# Shaping a minibinder against an RCK N-terminal domain

Our starting design is a 70-residue minibinder built largely of β-strands, and it has no convincing modelled position on its target, an RCK N-terminal domain-containing protein from Alphaproteobacteria.

The target sequence: MPRGTKRRPPSRSPARAILVSAGRDDTTILIILTARHMAPGVPITAVVRADDNELLARQAGADNVINPVRFTGLLLAGSAEGQHVAEYLSDLASVDGWVQLVERPVAAEEVGLPLAGIATGKGLRIYREGKAIGFWEPGAQALVAGDTIVEIAATARSEAASK

The starting binder: EEIFFYFEGDELIVIVDGETAYYTINNYPLEDEDYSFVIIIYEDDDGIYAELFAYDEDGELVFRGFAEQR

Here is the predicted structure of the unmutated complex.
Amino acid sequence: MPRGTKRRPPSRSPARAILVSAGRDDTTILIILTARHMAPGVPITAVVRADDNELLARQAGADNVINPVRFTGLLLAGSAEGQHVAEYLSDLASVDGWVQLVERPVAAEEVGLPLAGIATGKGLRIYREGKAIGFWEPGAQALVAGDTIVEIAATARSEAASK
Amino acid sequence: EEIFFYFEGDELIVIVDGETAYYTINNYPLEDEDYSFVIIIYEDDDGIYAELFAYDEDGELVFRGFAEQR
Repeated sequence: MPRGTKRRPPSRSPARAILVSAGRDDTTILIILTARHMAPGVPITAVVRADDNELLARQAGADNVINPVRFTGLLLAGSAEGQHVAEYLSDLASVDGWVQLVERPVAAEEVGLPLAGIATGKGLRIYREGKAIGFWEPGAQALVAGDTIVEIAATARSEAASK
Repeated sequence: EEIFFYFEGDELIVIVDGETAYYTINNYPLEDEDYSFVIIIYEDDDGIYAELFAYDEDGELVFRGFAEQR
């Protein structure tokens, strides 16, 4: 019994998340069903490859669903528009990239400023009362308390590497 | 609330609510795209760590281990 027992770091924490990536979407959905049954309250993030299977994965119990095939299609389409579009999208998806998308609440000092005037990055979108407001819309001319901002910003890595 | 993950070489990259964690996976059978992965994320007083399970196409467990944060 003592020998051959599995070893892992001591832990008093429950599982925080379950991540599922299988080679086939039908396998992924079965794993999600099992994981939801075994861990009813733990967030599940899963990868699917067919658009039609995204809904099924959510119905099976996944809280977040990633579809890398759709992202590949965006990269291919971006290449048709120009090589730098696809390069930028690939950079954005990379952990070692120069830019990241950041979702955050409006800071108190930002209330009343236009989205274009934020100092932390380039504002792309506001979410206000559940509605998306694009940077070109009149609602983006003044940030409101309670807004959520989506911005594109330099990563800490890009700031270190730009020397 | 937002969780992303992917593999880059022999590293597992996990992003939780915008914070990036890099994990090195010792003796991981890399570059076999036919594996199915289940990754369980834990958080305790010492930090965040991951348990990785890899299964082959027959459903056999071919790797189980903890990923150590870099």

All structures and mutation effects here come from computer predictions, not measurements. Each step mutates the working design, meaning the best binder so far, and is judged against it.

## Step 1: p.Ile13Leu

We begin in the binder's second strand, where Ile13 has no contacts we can trust. If you make p.Ile13Leu, predicted binding stays about level. Leucine finds no lasting partner on the target, which may be why this conservative swap matters little. We keep isoleucine.

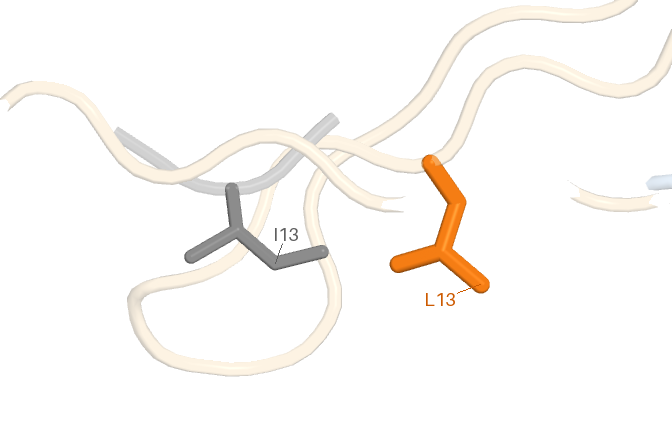
Here is p.Ile13Leu, with no target residue nearby; close-ups show old side chains in gray, new ones in orange and target residues in blue. These views use one predicted model apiece and draw its polar contacts as dashes; the text counts only contacts that most of the models share.

## Step 2: p.Glu43Trp

Glu43, in the fourth strand, likewise has no established partner. In simulations, the p.Glu43Trp variant is predicted to bind less favorably than the working design. Its placement remains uncertain, so contacts cannot tell us why trading an acid for a large aromatic hurts. Glutamate stays.

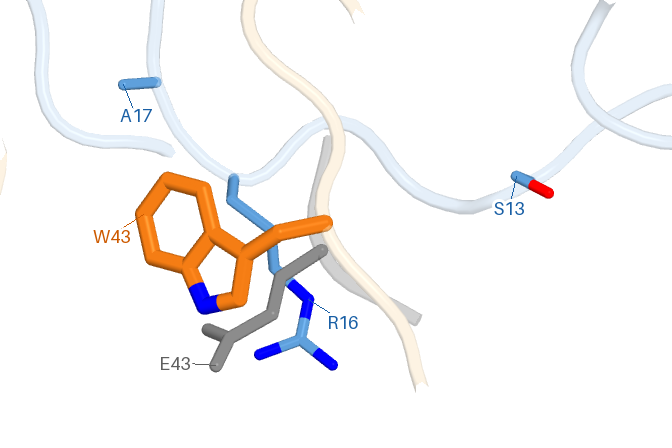
The site of p.Glu43Trp, with target Ser13, Arg16 and Ala17.

## Step 3: p.Phe4Leu and p.Val38Phe

This pair shrinks a side chain in the first strand and enlarges one in the fourth, neither with known contacts. Relative to the working design, the variant is predicted to bind about the same. It still settles nowhere in particular, and we adopt neither mutation.

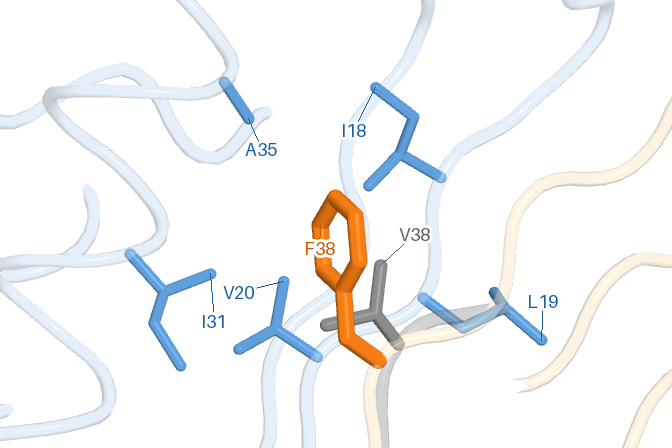
A view of p.Val38Phe with target Ile18, Leu19, Val20, Ile31 and Ala35.

## Step 4: p.Ser36Pro

Ser36 lies in the fourth strand of our still unplaced binder. Following p.Ser36Pro, the binder is expected to hold the target less tightly. No clear docking emerges. Proline lacks a backbone amide hydrogen and restricts the chain, so it may disrupt the strand. We leave it behind.

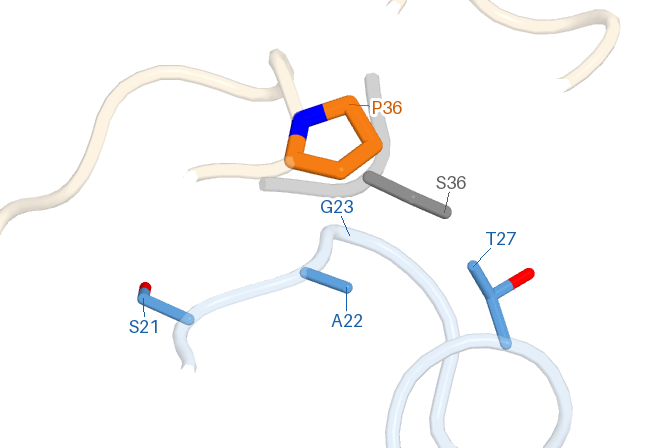
The setting of p.Ser36Pro, including target Ser21, Ala22, Gly23 and Thr27.

## Step 5: p.Asp46Glu and p.Ile48Glu

Asp46 is in a loop and Ile48 in the fifth strand, both without assignable contacts. The prediction for this pair: affinity-enhancing.

Now we have a credible complex. Glu46 forms a salt bridge with target Arg8, while Glu48 lies against target Arg16 and forms another. Long acidic side chains plausibly suit this arginine-rich stretch, though we cannot divide the credit. Both enter the working design.

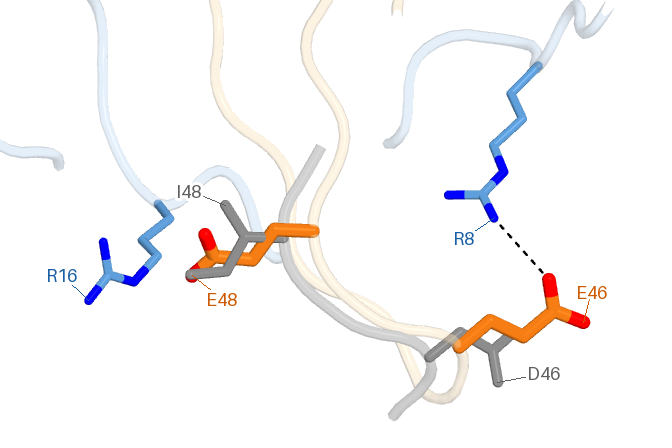
Together, p.Asp46Glu and p.Ile48Glu are shown with target Arg8 and Arg16.

## Step 6: p.Glu68Arg

Glu68, in the sixth strand, rests against target Lys6 and pairs with target Arg8. If you make p.Glu68Arg, predicted binding goes down.

Arg68 holds no steady contact, and the binder shifts. Its Ser36 gains a hydrogen bond to the backbone of target Gly23, but its Phe4 leaves target Ile66 and its Phe5 leaves target Leu19 and Ser21. Charge repulsion is the likely cause, and we retain glutamate.

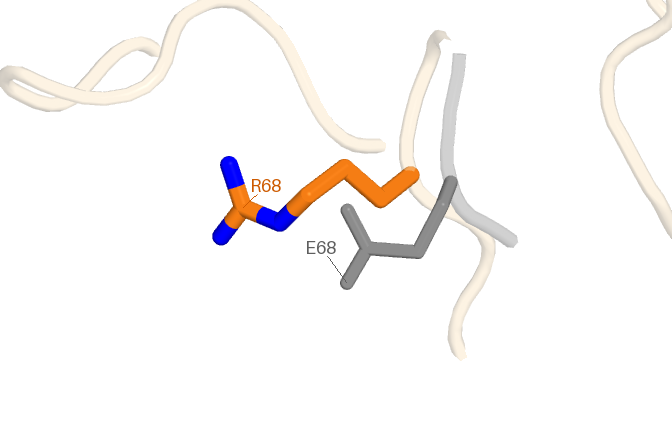
A close-up of p.Glu68Arg, with no target residue near enough to draw.

## Step 7: p.Val14Met

Val14, in the second strand, only grazes target Leu19. In simulations, the p.Val14Met variant is predicted to bind far less favorably than the working design, and it loses its defined placement. So slight a contact hardly explains that. Perhaps compact, β-branched valine supports the binder's own sheet. It stays.

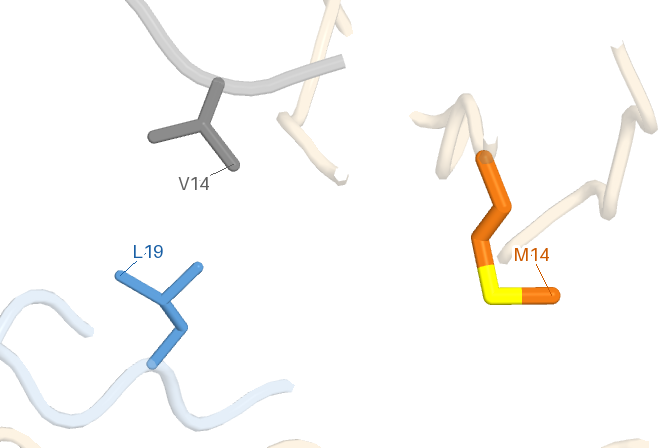
Here p.Val14Met is overlaid on the earlier complex, beside target Leu19.

## Step 8: p.Ile39Tyr

Ile39, in the fourth strand, meets target Leu19 through both side-chain packing and a hydrogen bond between backbones. Relative to the working design, p.Ile39Tyr is expected to bind worse. The docking becomes uncertain, possibly because a bulky ring crowds the spot where the two strands pair. We keep isoleucine.

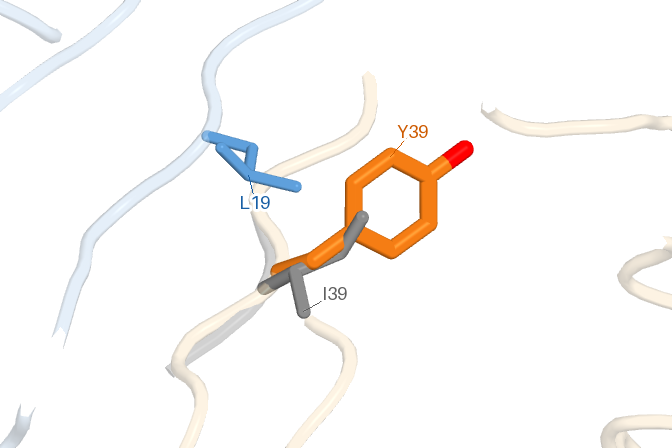
The position of p.Ile39Tyr next to target Leu19.

## Step 9: p.Phe5Tyr and p.Glu46Trp

Phe5, in the first strand, nestles among target Leu19, Val20, Ser21, Thr45, Val47 and Ile66, while the loop residue Glu46 pairs with target Arg8. Following these mutations, the binder is predicted to bind far less tightly.

No reliable complex remains. Tyrosine may bury a hydroxyl in a largely nonpolar patch, and tryptophan cannot make a salt bridge. Either could be responsible, and both are dropped.

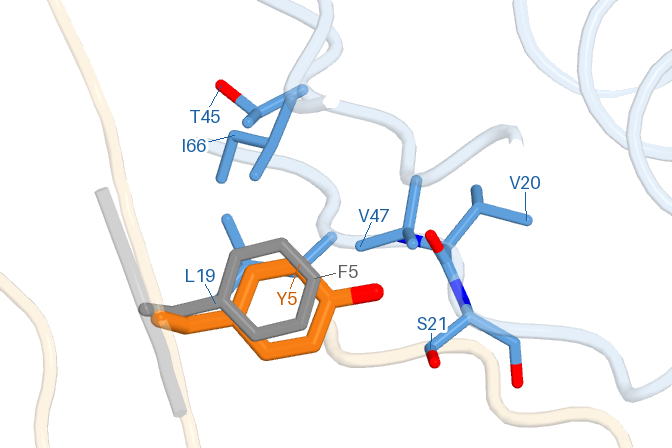
An overlay of p.Phe5Tyr on the earlier complex, among target Leu19, Val20, Ser21, Thr45, Val47 and Ile66.

## Step 10: p.Val14Asp

We return to Val14 and its glancing contact with target Leu19. The prediction for p.Val14Asp: strongly affinity-reducing. Again the binder has no dependable position. Since both nonpolar methionine and charged aspartate fare badly, valine's shape and preference for strands may be what counts. We keep it.

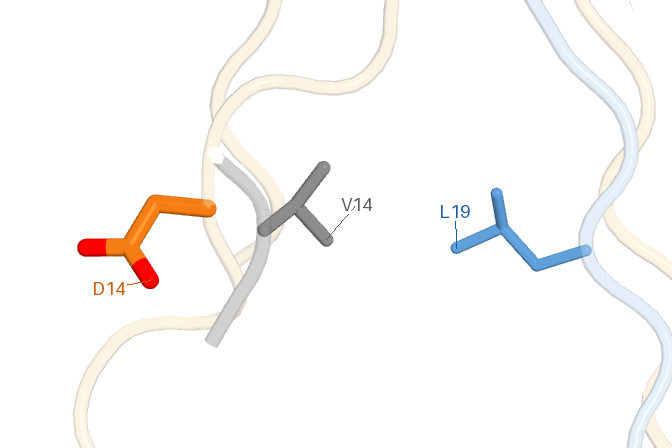
Here p.Val14Asp is superposed on the earlier complex, near target Leu19.

## Step 11: p.Ile40Trp

Ile40, in the fourth strand, leans on target Ala15. If you make p.Ile40Trp, predicted binding hardly moves. Tryptophan keeps that contact and reaches target Ile18 and Ala39, while binder Glu43 stops packing against target Arg16. There seems to be room, but the gains and loss may cancel. Isoleucine remains.

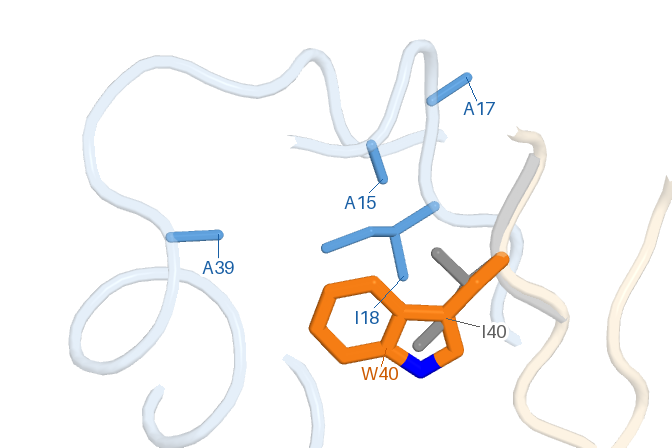
A view of p.Ile40Trp with target Ala15, Ala17, Ile18 and Ala39.

## Step 12: p.Ile3His and p.Phe37Leu

Ile3, in the first strand, touches target Thr45, and Phe37, in the fourth, bonds backbone to backbone with target Ser21. In simulations, this variant's computed binding is less favorable than the working design's. Its placement is unresolved. Polar histidine may pack poorly where isoleucine sat, but we cannot separate the mutations, and we take neither.

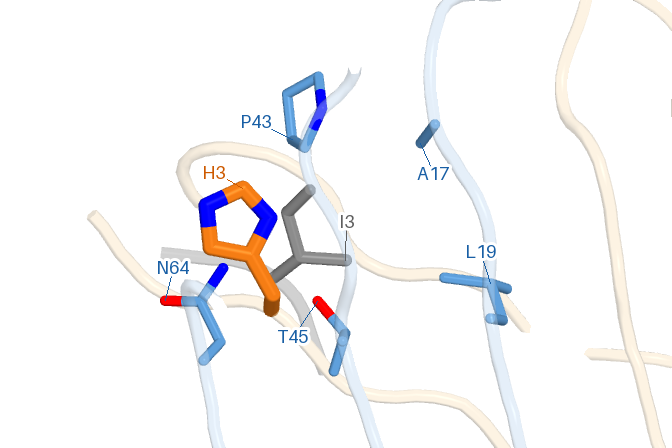
An overlay of p.Ile3His on the earlier complex, with target Ala17, Leu19, Pro43, Thr45 and Asn64.

## Step 13: p.Arg64Met

Arg64, in the sixth strand, just brushes target Pro10. Relative to the working design, p.Arg64Met is predicted to bind worse. The model no longer places the binder with confidence, a result that this faint contact does not explain. Arginine stays.

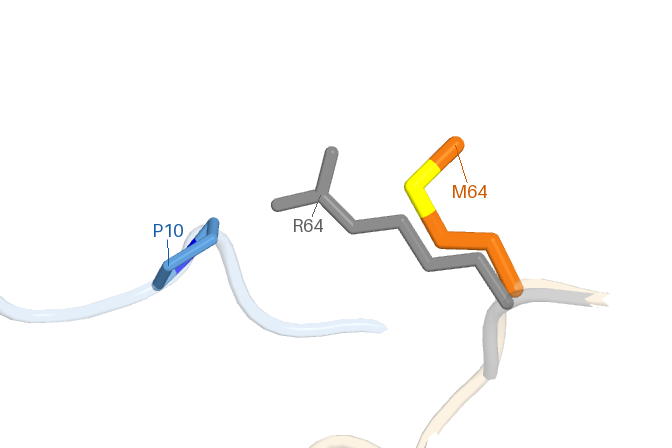
Here p.Arg64Met is laid over the earlier complex, beside target Pro10.

## Step 14: p.Phe63Tyr

Its neighbor Phe63 has no persistent contact with the target. Following p.Phe63Tyr, the binder is expected to bind more tightly. Tyr63 has no such contact either, but binder Tyr49 trades packing on target Arg8 for a hydrogen bond to target Ser13. The benefit appears indirect, and Tyr63 joins the working design.

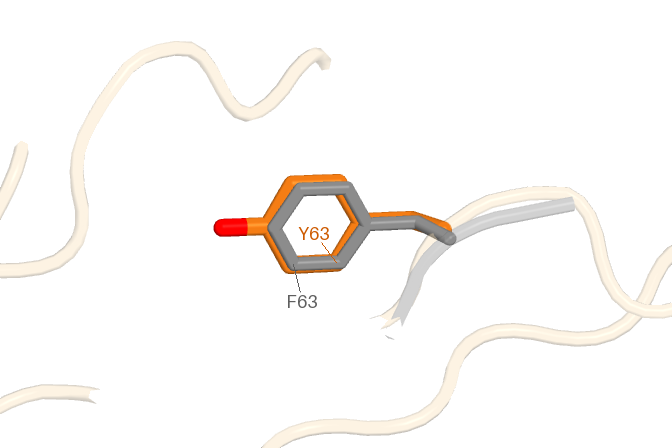
A close-up of p.Phe63Tyr, with no target residue within drawing range.

## Step 15: p.Glu2Asp

Glu2, in the binder's opening loop, lightly touches target Asn64. The prediction for p.Glu2Asp: roughly affinity-neutral. Aspartate preserves the charge and the light touch. Binder Tyr42 and Tyr49 both let go of target Ser13, suggesting those contacts are dispensable. We stay with glutamate.

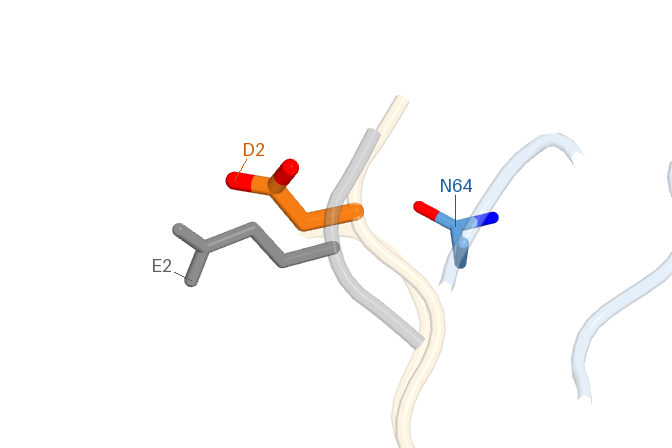
The site of p.Glu2Asp beside target Asn64.

## Step 16: p.Ser36Ala

Back in the fourth strand, Ser36 now sits against target Ala22. If you make p.Ser36Ala, predicted binding goes up.

Alanine keeps that contact. Elsewhere, binder Glu1 gains a salt bridge to target Arg16, and binder Ile41 replaces Glu43 in packing against it, while the Tyr42 and Tyr49 contacts with target Ser13 disappear. A methyl group may suit this fairly nonpolar spot while, unlike proline, leaving the backbone intact. We carry Ala36 forward.

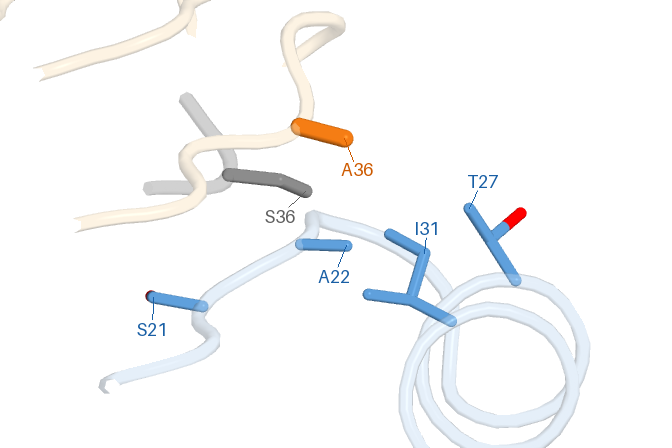
A view of p.Ser36Ala with target Ser21, Ala22, Thr27 and Ile31.

## Step 17: p.Asp32Phe

Asp32 occupies a loop and has no regular target partner. In simulations, the p.Asp32Phe variant is predicted to bind less favorably than the working design.

Phenylalanine finds no partner either, and the binder moves. It gains contacts at target Gly23, Pro68 and Val95, but its Glu1, Ile3 and Phe4 lose target Arg16, Thr45 and Ile66, respectively. An altered loop may be displacing the first strand. We keep aspartate.

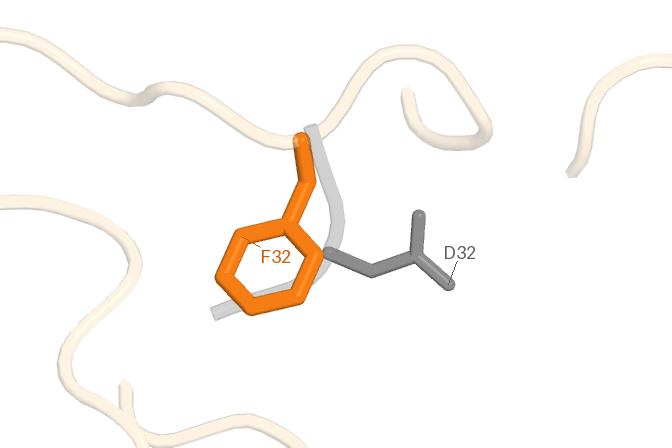
A close-up of p.Asp32Phe, with no target residue close enough to appear.

## Step 18: p.Tyr28Phe and p.Phe37Leu

The loop residue Tyr28 makes no sustained target contact, and Phe37 shares its backbone hydrogen bond with target Ser21. Relative to the working design, this variant is predicted to bind better, and we adopt both mutations.

Phe28 stays clear of the target, and Leu37 preserves the backbone bond. Binder Phe7 now packs against target Ser21, binder Glu33 pairs with target Arg49, and binder Ile3 moves its packing from target Thr45 to Pro43. Binder Ile15 and Thr20 release target Val95.

The gain may reflect a subtle reseating, with neither mutation isolated. Leu37 is evidently tolerable here, which casts suspicion on His3 in step 12, although the background differs.

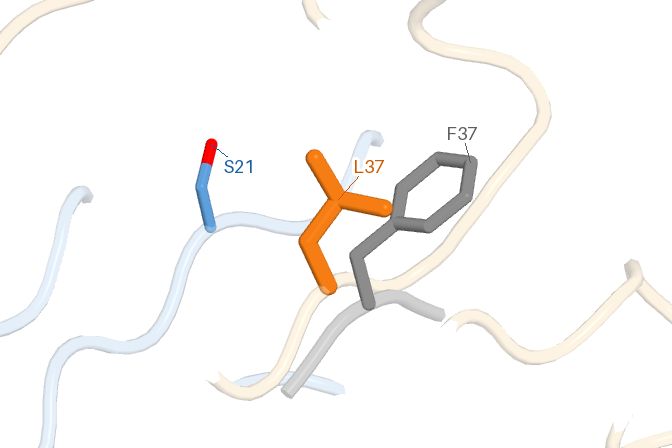
The position of p.Phe37Leu beside target Ser21.

## The resulting design

The best design overall carries p.Tyr28Phe, p.Ser36Ala, p.Phe37Leu, p.Asp46Glu, p.Ile48Glu and p.Phe63Tyr. It is predicted to bind far better than the start, with a confidently modelled interface.

Its sequence: EEIFFYFEGDELIVIVDGETAYYTINNFPLEDEDYALVIIIYEDDEGEYAELFAYDEDGELVYRGFAEQR

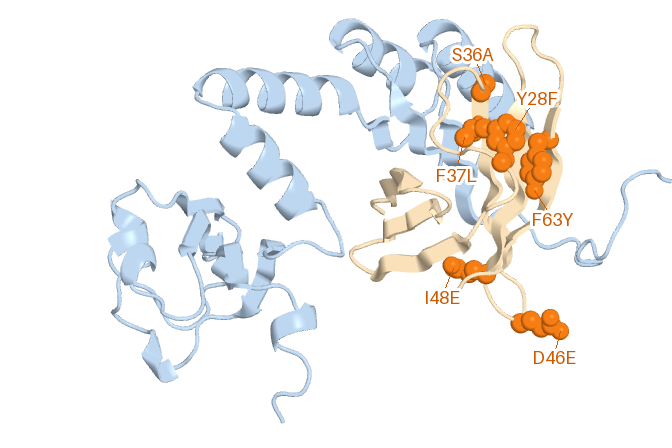
The whole final complex, with the target pale blue, the binder pale orange and the mutated side chains as orange spheres.

## What this target wants

The predictions favor a binder that pairs with an exposed strand. The backbones of binder Leu37, Ile39 and Ile41 hydrogen-bond to target Ser21, Leu19, Ala17 and Arg16. Along that edge, they favor small alanine at binder position 36 and moderate nonpolar side chains at 37 to 41.

Beside it, they favor hydrophobic cover. Binder Phe5 spans target Leu19, Ser21, Thr45, Val47 and Ile66, supported by binder Ile3, Phe4, Phe7 and Leu12. Farther along, binder Phe66 rests on target Arg8 and Pro9.

Around the rim, they favor acids facing arginines: binder Glu1 and Glu43 at target Arg16, and binder Glu33 at target Arg49. Glu46 and Glu48 arrive with the first credible complex, although their salt bridges are not among the final contacts.

Finally, the predictions argue against proline at binder position 36, tyrosine at 39, and giving up the acids at 43 and 68. They also discourage the replacements tried for Val14, Asp32 and Arg64, so a binder residue that scarcely meets the target is not necessarily free to change.